Nanobody edits against a Tsi6 domain-containing protein

Target, a Tsi6 domain-containing protein from Gammaproteobacteria: MTATDRLSLLQYEHLGLDDVAAAEFKVALGELRKLALGDRYEHHAALHLGDIAEAENRQQLDQTKNWGIGFLQGLTCAQTLTEEQVRALRGVFQAAAKRSLARMPG

Starting nanobody, numbered sequentially along the chain: EVQLVESGGGLVQAGGSLRLSCVASGIDLSRPRMAWYRQPPGNERDWVATISKKSQSYADSVKGRFTVSRDNAKNTLYLQMNSLEPEDTATYYCWDMYNEIWGQGTLVTVSS

The two are predicted to dock like this:
């Protein structure tokens, strides 16, 4: 497995996103890339952002948020990023979740 | 242990069809993103298709001919390949995007 395979997964077509989810994903991906966390963290964070953008109802959104929380807790426990970096990443996830929720009926 | 096992490959004449399977163990395929990739002889691995929670997407070269699907009860991902061409000859891999796990692959050879 090469690093090229990981980076190709950042393209929305390779993630299987429809047009609405892809538009939200692109906004979130832009915010994520500003954090400059490195390819490994960026790749996995982007998968979570794709899941959040794809959520169609509150139940699905809560599930994707919980997956993201687990990822962030793992990063915190492993001390692989600074506390400030983890907090910034959490903010990116929260903003993505807020946009996805605003799109939902009711 | 997490494993992906591809099967269904073989030798088929151009215009023929094959159905590939990818059986997962130790993971739950109901997660939103699984993909098929292929590696033609002597070439790099190319994306073929992705299935997510609500949609599927395909590389332009296979669109209309290949269909990705899954059966969550059997924890199995499928790739239906129709109207096969010699250019489809490759080792096909399923890919778990979240665990970054590849199967060992299944060889498809399309003769003219």
């Amino acid at each position: 497995m090469t690093a090229t395979d990981r980076l190709s997964l950042l393209q929305y077509e390779h993630l299987g996103l429809d047009d609405v989810a892809a538009a939200e994903f692109k906004v979130a991906l832009g915010e994520l890339r500003k954090l400059a966390l490195g390819d490994r963290y960026e790749h996995h964070a982007a998968l979570h952002l794709g899941d959040i953008a794809e959520a169609e109802n509150r139940q699905q959104l809560d599930q994707t948020k919980n997956w993201g929380i687990g990822f962030l807790q793992g990063l915190t426990c492993a001390q692989t990023l600074t506390e400030e970096q983890v907090r910034a990443l959490r903010g990116v996830f929260q903003a993505a979740a807020k946009r996805s929720l605003a799109r939902m009926p009711g | 242990e997490v494993q992906l096992v591809e099967s269904g490959g073989g030798l088929v004449q151009a215009g023929g069809s094959l159905r590939l399977s990818c059986v997962a163990s130790g993971i739950d395929l109901s997660r939103p993103r699984m993909a098929w990739y292929r590696q033609p002889p002597g070439n790099e691995r190319d994306w073929v298709a992705t299935i997510s929670k609500k949609s599927q997407s395909y590389a332009d070269s296979v669109k209309g001919r290949f269909t990705v699907s899954r059966d969550n009860a059997k924890n199995t991902l499928y790739l239906q390949m129709n109207s096969l061409e010699p250019e489809d000859t490759a080792t096909y891999y399923c890919w778990d995007m979240y665990n970054e796990i590849w199967g060992q692959g299944t060889l498809v050879t399309v003769s003219s």

All structures and binding outcomes here are computed predictions, not measurements.

Design 1. With Thr50Leu/Trp95Val, the interaction with the target is predicted to suffer. The binder's Thr50, in CDR2, hydrogen-bonds to the backbone of target His14 and rests against the His14, Leu15 and Gly16 loop, while its CDR3 Trp95 only grazes target Leu9. The variant has no reliable docked structure. Leucine lacks threonine's hydroxyl, a plausible cost, but either edit could be responsible. The starting design remains the incumbent, the best so far.

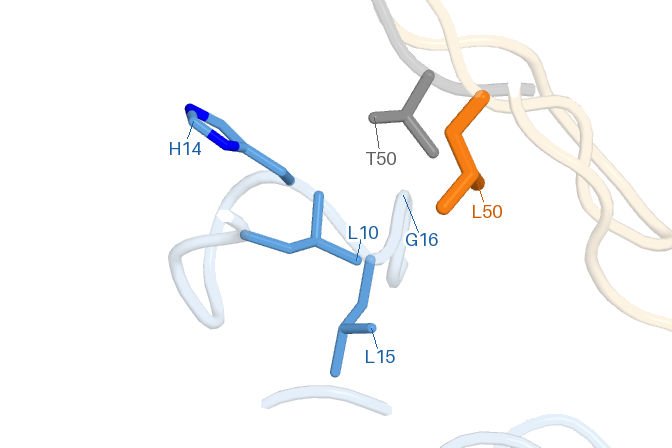
Thr50Leu beside target His14, Leu15 and Gly16, with the old side chain gray, the new one orange and target residues blue. Each close-up shows one of several predicted models, with close polar atoms joined by dashes; only those that persist from model to model count as bonds in the text.

Design 2. Arg33Ile: a far worse binder, by prediction. In CDR1, Arg33 forms salt bridges with target Asp51 and Glu54, hydrogen-bonds to the Leu15 backbone and lies against Leu15 and Gly50. Isoleucine offers neither charge nor a side-chain donor, and the variant cannot be placed with confidence. This acidic patch seems to need a cationic partner.

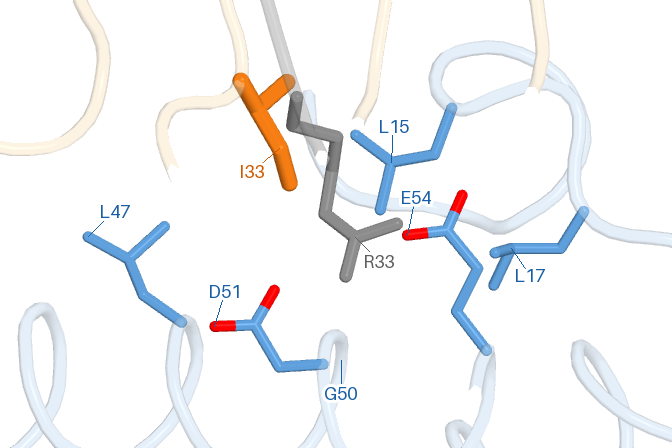
Arg33Ile near target Leu15, Asp51 and Glu54.

Design 3. Under the Ser55Asn/Met97Phe variant, interaction with the target is expected to be favoured. In CDR2, Asn55 keeps serine's hydrogen bond to the target's Gly16 backbone and adds contact with Gly16 and Asp18. In CDR3, Met97 touches target Leu47, whereas Phe97 also reaches Leu15, plausibly covering more nonpolar surface. The binder's Arg31 gains a hydrogen bond to target His48, though its Pro32 leaves target Trp67. The edits cannot be credited separately, and both enter the new incumbent.

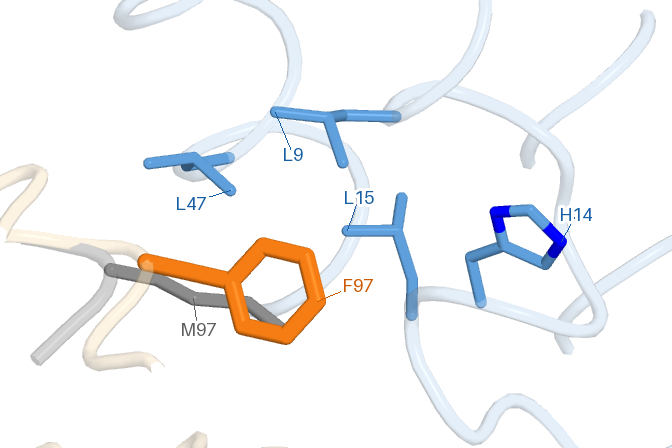
Met97Phe with target Leu15 and Leu47.

Design 4. The computed outcome of Arg31Gln/Asn55Asp is a less stable complex. In CDR1, Arg31 engages target His48, Asp51 and Trp67, but Gln31 holds no lasting contact. Asp55 loses the hydrogen bond to the target's Gly16 backbone and only brushes Gly16 and Asp18. Both edits make the binder more negative near target carboxylates, which may explain the loss.

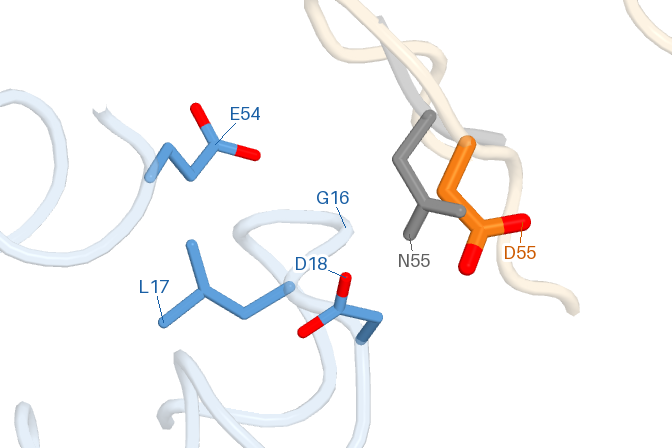
Asn55Asp near target Gly16 and Asp18.

Design 5. The predicted effect of Lys54Phe is that binding gets stronger. The binder's Lys54, in CDR2, forms a salt bridge with target Glu56 and hydrogen-bonds to the backbone of target Glu54. Phe54 instead lies against the helical target residues Gln60 and Thr64. Covering this surface with a ring is apparently worth more than an exposed ion pair. The binder's framework Tyr37 also gains a hydrogen bond to target His14. This design becomes the incumbent.

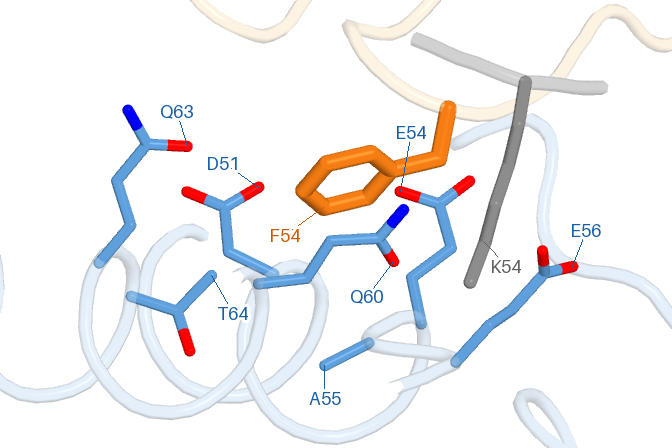
Lys54Phe among target Glu54, Glu56, Gln60 and Thr64.

Design 6. The modelled interaction between the target and the Glu100Arg variant benefits. In CDR3, Glu100 pairs with target Arg6 and hydrogen-bonds to His44. Arg100 pairs with target Asp39 instead, hydrogen-bonds to His43 and leans on Leu7 and His43. The backbone of binder Tyr98 also gains a hydrogen bond to target His43. Either charge finds a partner here, but the longer arginine seems to fit better. The edit joins the incumbent.

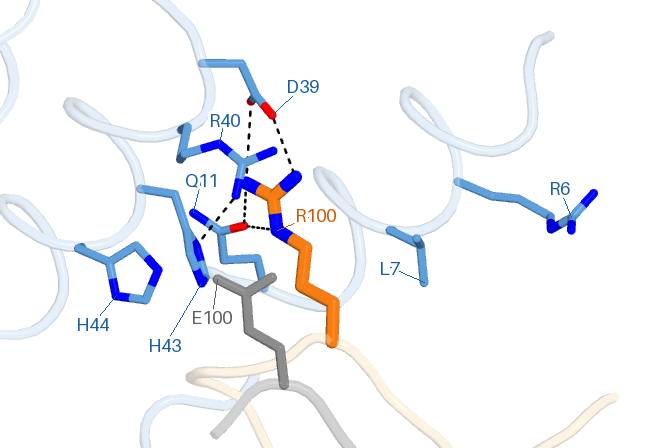
Glu100Arg with target Arg6, Asp39, His43 and His44.

Design 7. Phe54Ile: a far worse binder in the model. The incumbent's Phe54 now spans target Gln60, Thr64 and Trp67, of which Ile54 reaches only Gln60. Contacts made by the binder's Tyr37, Trp95 and Tyr98 also lapse. Hydrophobicity alone appears insufficient at a site that suits a broad, flat ring.

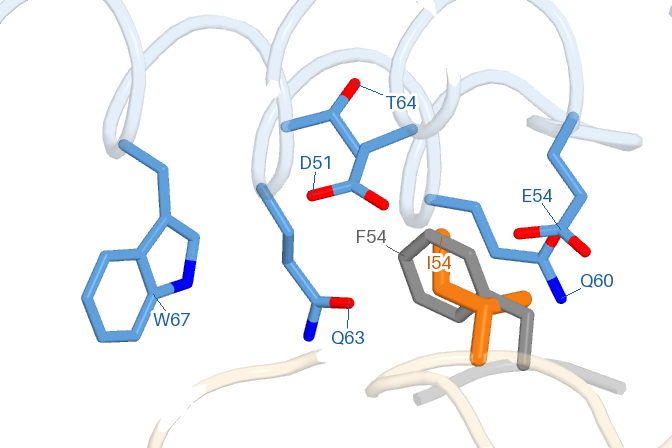
Phe54Ile beside target Gln60, Thr64 and Trp67.

Design 8. Under Thr50Lys/Phe54Leu, predicted interaction with the target is strongly disfavoured. Leu54 keeps the phenylalanine's partners and adds target Glu54, so its contacts show no obvious defect. Lys50 hydrogen-bonds to the backbone of target Gly16 in place of His14 and leaves Leu15, while binder Tyr37 loses hold of target His14. A long side chain may disturb the fit against this loop, although the missing ring could also matter.

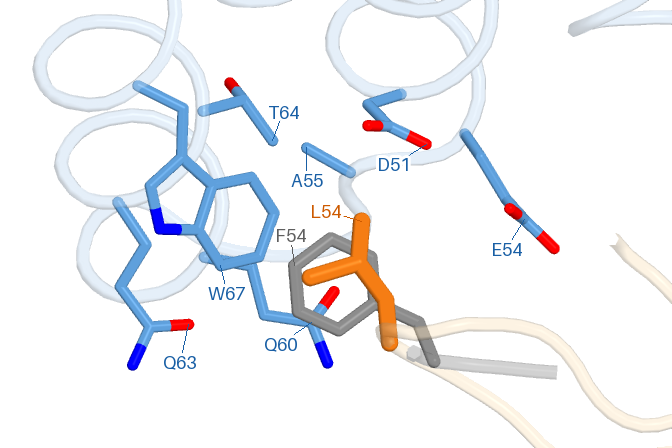
Phe54Leu with target Glu54, Gln60, Thr64 and Trp67.

Design 9. Phe54Val/Trp95Ile is computed to destabilize the complex. Val54 touches target Glu54 and Glu56 rather than Gln60, Thr64 and Trp67, and Ile95 scarcely reaches target Leu7, on which Trp95 rests. New hydrogen bonds from binder Lys53 to target Gln63 and from binder Asn55 to the target's Gly16 backbone evidently do not make up for the smaller side chains.

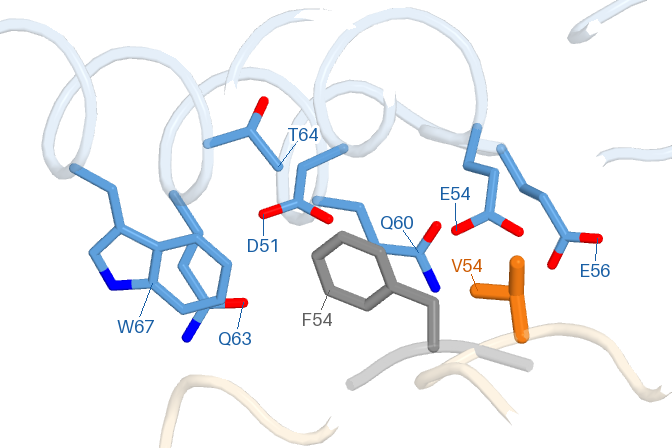
Phe54Val near target Glu54, Glu56, Gln60, Thr64 and Trp67.

Design 10. The predicted effect of Arg31Lys/Phe97Leu is much weaker binding. The incumbent's Phe97 nestles among target Gln11, His14, Leu15 and Leu47. Leu97 loses this packing and keeps only a backbone hydrogen bond to target His43. Lys31 retains arginine's charge but not its contact with target Trp67. Either loss could contribute.

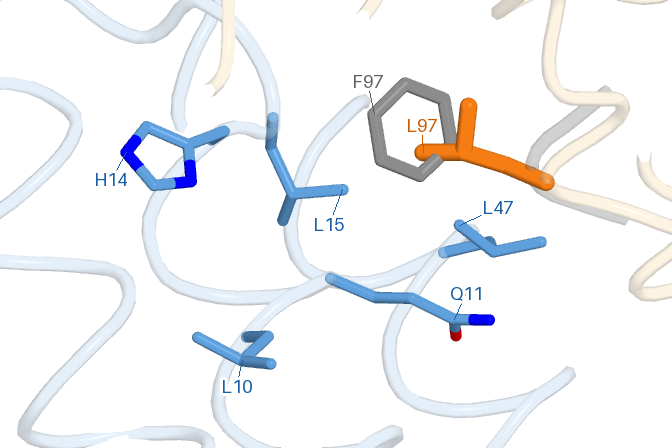
Phe97Leu among target Gln11, His14, Leu15 and Leu47.

Design 11. With Ser57Gly/Phe97Leu, the interaction is expected to suffer. Leu97 hydrogen-bonds through its backbone to target Gln11 and His43, but again fails to pack as the ring does. In CDR2, Gly57 all but loses serine's contact with target Gly16. The recurring pattern suggests that leucine underfills the site, though it is never tested alone.

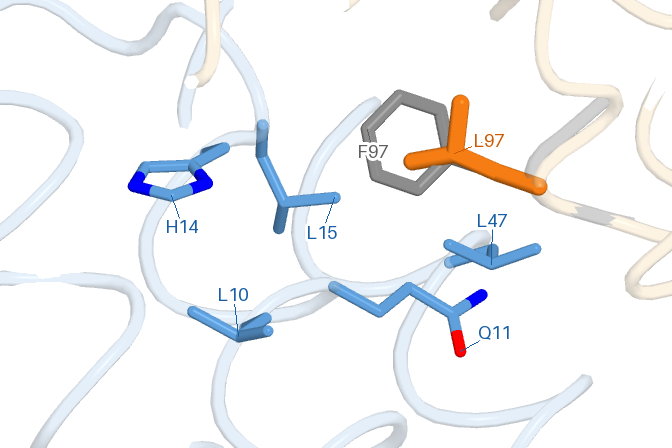
Phe97Leu beside target Gln11, His14, Leu15 and Leu47.

Design 12. Phe54His/Phe97Met: a far worse predicted binder. His54 leaves target Gln60, Thr64 and Trp67 to hydrogen-bond with Glu56, and Met97 merely skims target His14, Leu15 and Leu47. The binder shifts on the target, and its Arg100 loses the salt bridge to target Asp39. Neither a polar ring nor a flexible chain seems to reproduce phenylalanine's packing.

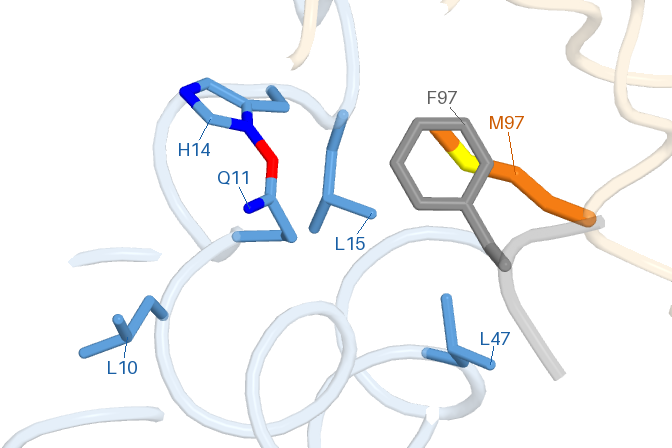
Phe97Met near target His14, Leu15 and Leu47.

Design 13. Under Arg33Ser/Phe97His, interaction with the target should be strongly disfavoured, according to the model. Ser33 hydrogen-bonds with target Leu15 and Glu54 but cannot form arginine's salt bridges. His97 touches target Gln11 and Leu15 while losing His14, His43 and Leu47. The binder settles differently, and a new salt bridge from its framework Glu44 to target Arg6 apparently cannot offset these losses.

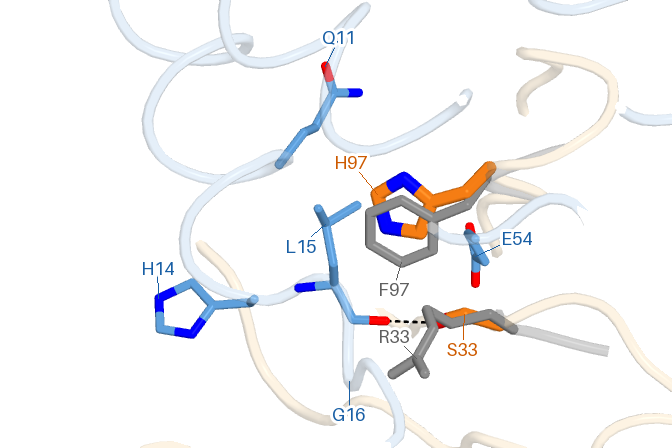
Arg33Ser/Phe97His near target Gln11, His14, Leu15 and Glu54, with the old binder laid onto the new pose.

Design 14. The computed outcome of Ser52Asp/Phe97Leu is a greatly destabilized complex. The binder's Ser52, in CDR2, hydrogen-bonds to target Glu54, so aspartate would put like charges together. No trustworthy arrangement emerges, leaving no new contacts to examine. The other Leu97 variants do dock, which casts suspicion on Asp52 without isolating it.

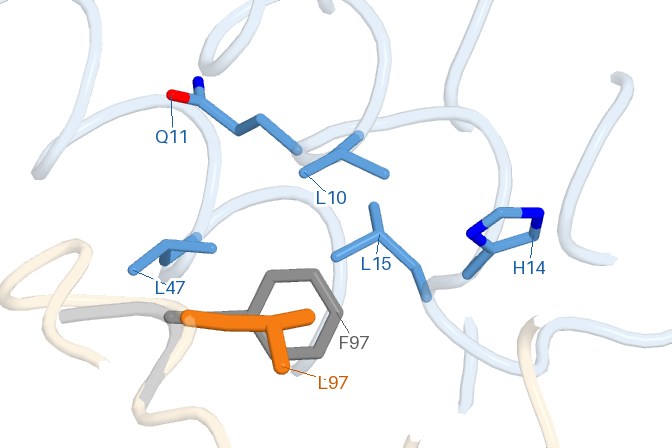
Phe97Leu near target His14, Leu15 and Leu47, with the variant laid onto the earlier design's pose.

Design 15. Arg31Phe/Arg100Leu is expected to make binding weaker. Phe31 finds no stable partner, whereas Arg31 rests on target Trp67. Leu100 still touches target His43 but gives up the hydrogen bond to it, the Leu7 contact and the Asp39 salt bridge. Nonpolar bulk seems a poor exchange for these arginines, though their shares are unresolved.

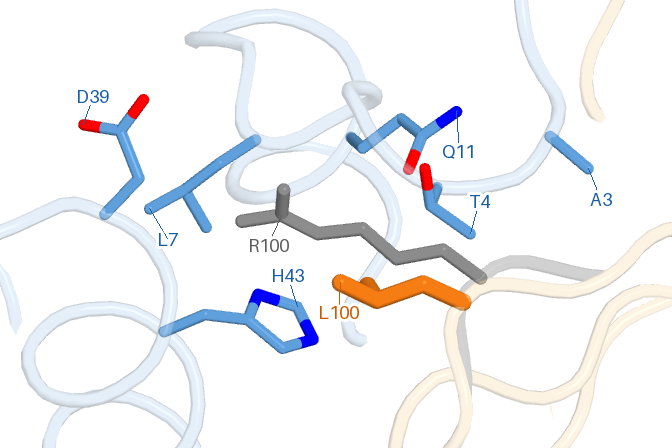
Arg100Leu with target Leu7, Asp39 and His43.

Design 16. With Pro32His/Tyr98Ile, the interaction is predicted to benefit. Neither Pro32 nor His32, in CDR1, holds a persistent target contact. In CDR3, Ile98 matches tyrosine, lying against target His44 and Leu47 with a backbone hydrogen bond to His43. These contacts do not explain the gain, which may be indirect, since binder Lys53 acquires a salt bridge to target Asp51. Both edits pass into the incumbent.

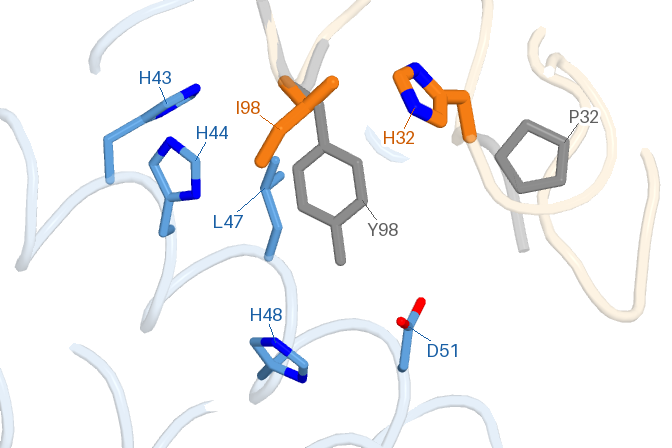
Pro32His/Tyr98Ile near target His43, His44, Leu47 and Asp51.

Design 17. Arg33Lys: a worse binder, as modelled. Lys33 keeps the contacts with target Leu15 and the salt bridge to target Glu54, but drops the one to Asp51. Charge alone appears insufficient, probably because arginine's wide guanidinium group can span carboxylates that lysine's compact amine cannot.

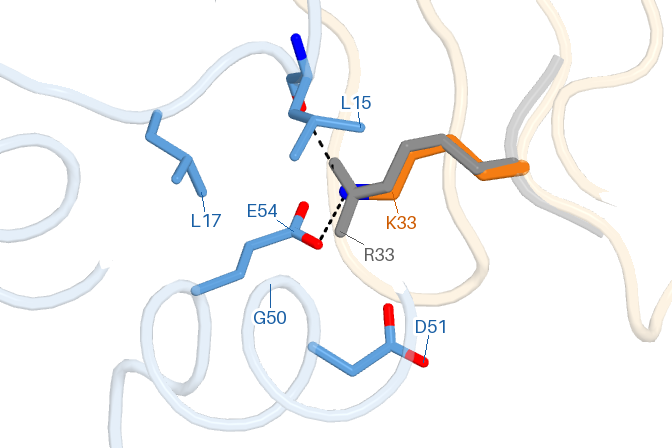
Arg33Lys with target Leu15, Asp51 and Glu54.

Design 18. Under Arg100Tyr, interaction with the target is expected to be disfavoured. Tyr100 keeps contact with target His43 and hydrogen-bonds to Gln11, but has no charge to pair with Asp39. As with leucine at this position, the lost salt bridge is a plausible cause.

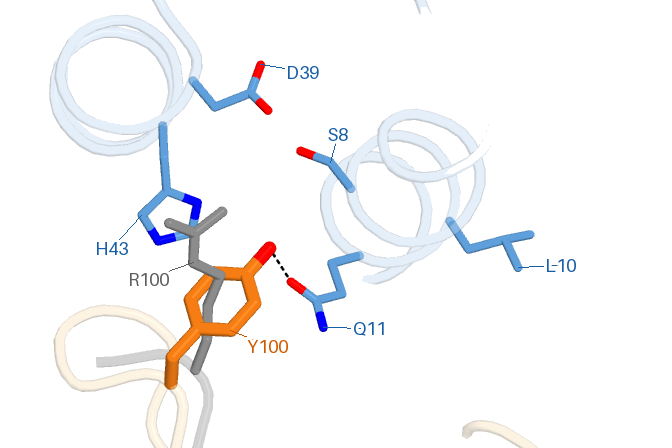
Arg100Tyr beside target Gln11, Asp39 and His43.

The best overall is design 16, which carries Pro32His/Lys54Phe/Ser55Asn/Met97Phe/Tyr98Ile/Glu100Arg. Its interface is modelled with confidence, and it is predicted to bind far better than the starting nanobody.

Final sequence: EVQLVESGGGLVQAGGSLRLSCVASGIDLSRHRMAWYRQPPGNERDWVATISKFNQSYADSVKGRFTVSRDNAKNTLYLQMNSLEPEDTATYYCWDFINRIWGQGTLVTVSS

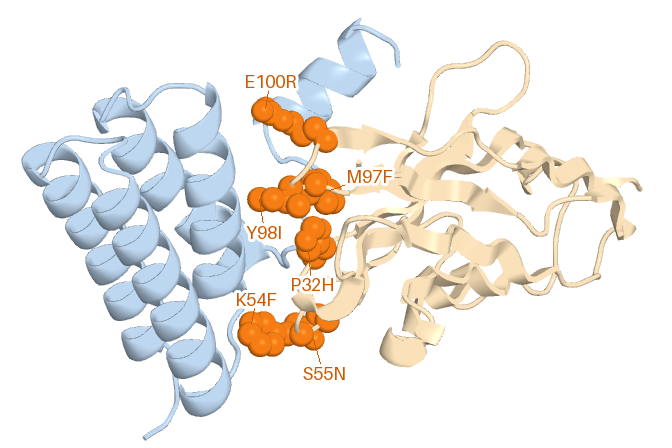
The whole final complex, with the target pale blue, the binder pale orange and side chains that differ from the start as orange spheres.

Against this target, the predictions favour long cationic side chains at the acidic patches and phenylalanines on the surfaces nearby. Binder position 33 prefers arginine, spanning target Asp51 and Glu54, and position 100 prefers arginine facing target Asp39. Binder Phe54 covers target Gln60, Thr64 and Trp67. These preferences rest on single edits. Binder Phe97, among target His14, Leu15 and Leu47, is supported repeatedly, but only by paired edits.

Around these, the favoured design keeps small hydroxyl side chains at binder positions 50, 52 and 57, facing the target's His14 to Gly16 loop and Glu54. Its Tyr37 and Trp47 meet target His14, its Lys53 pairs with target Asp51, and position 98 accepts isoleucine against target His44 and Leu47. The predictions argue against replacing Arg33 or Arg100, even with lysine at 33, and against smaller or more polar substitutes for either phenylalanine. More tentatively, they discourage aspartate at binder positions 52 and 55, longer side chains at 50, and replacing Arg31 or Trp95.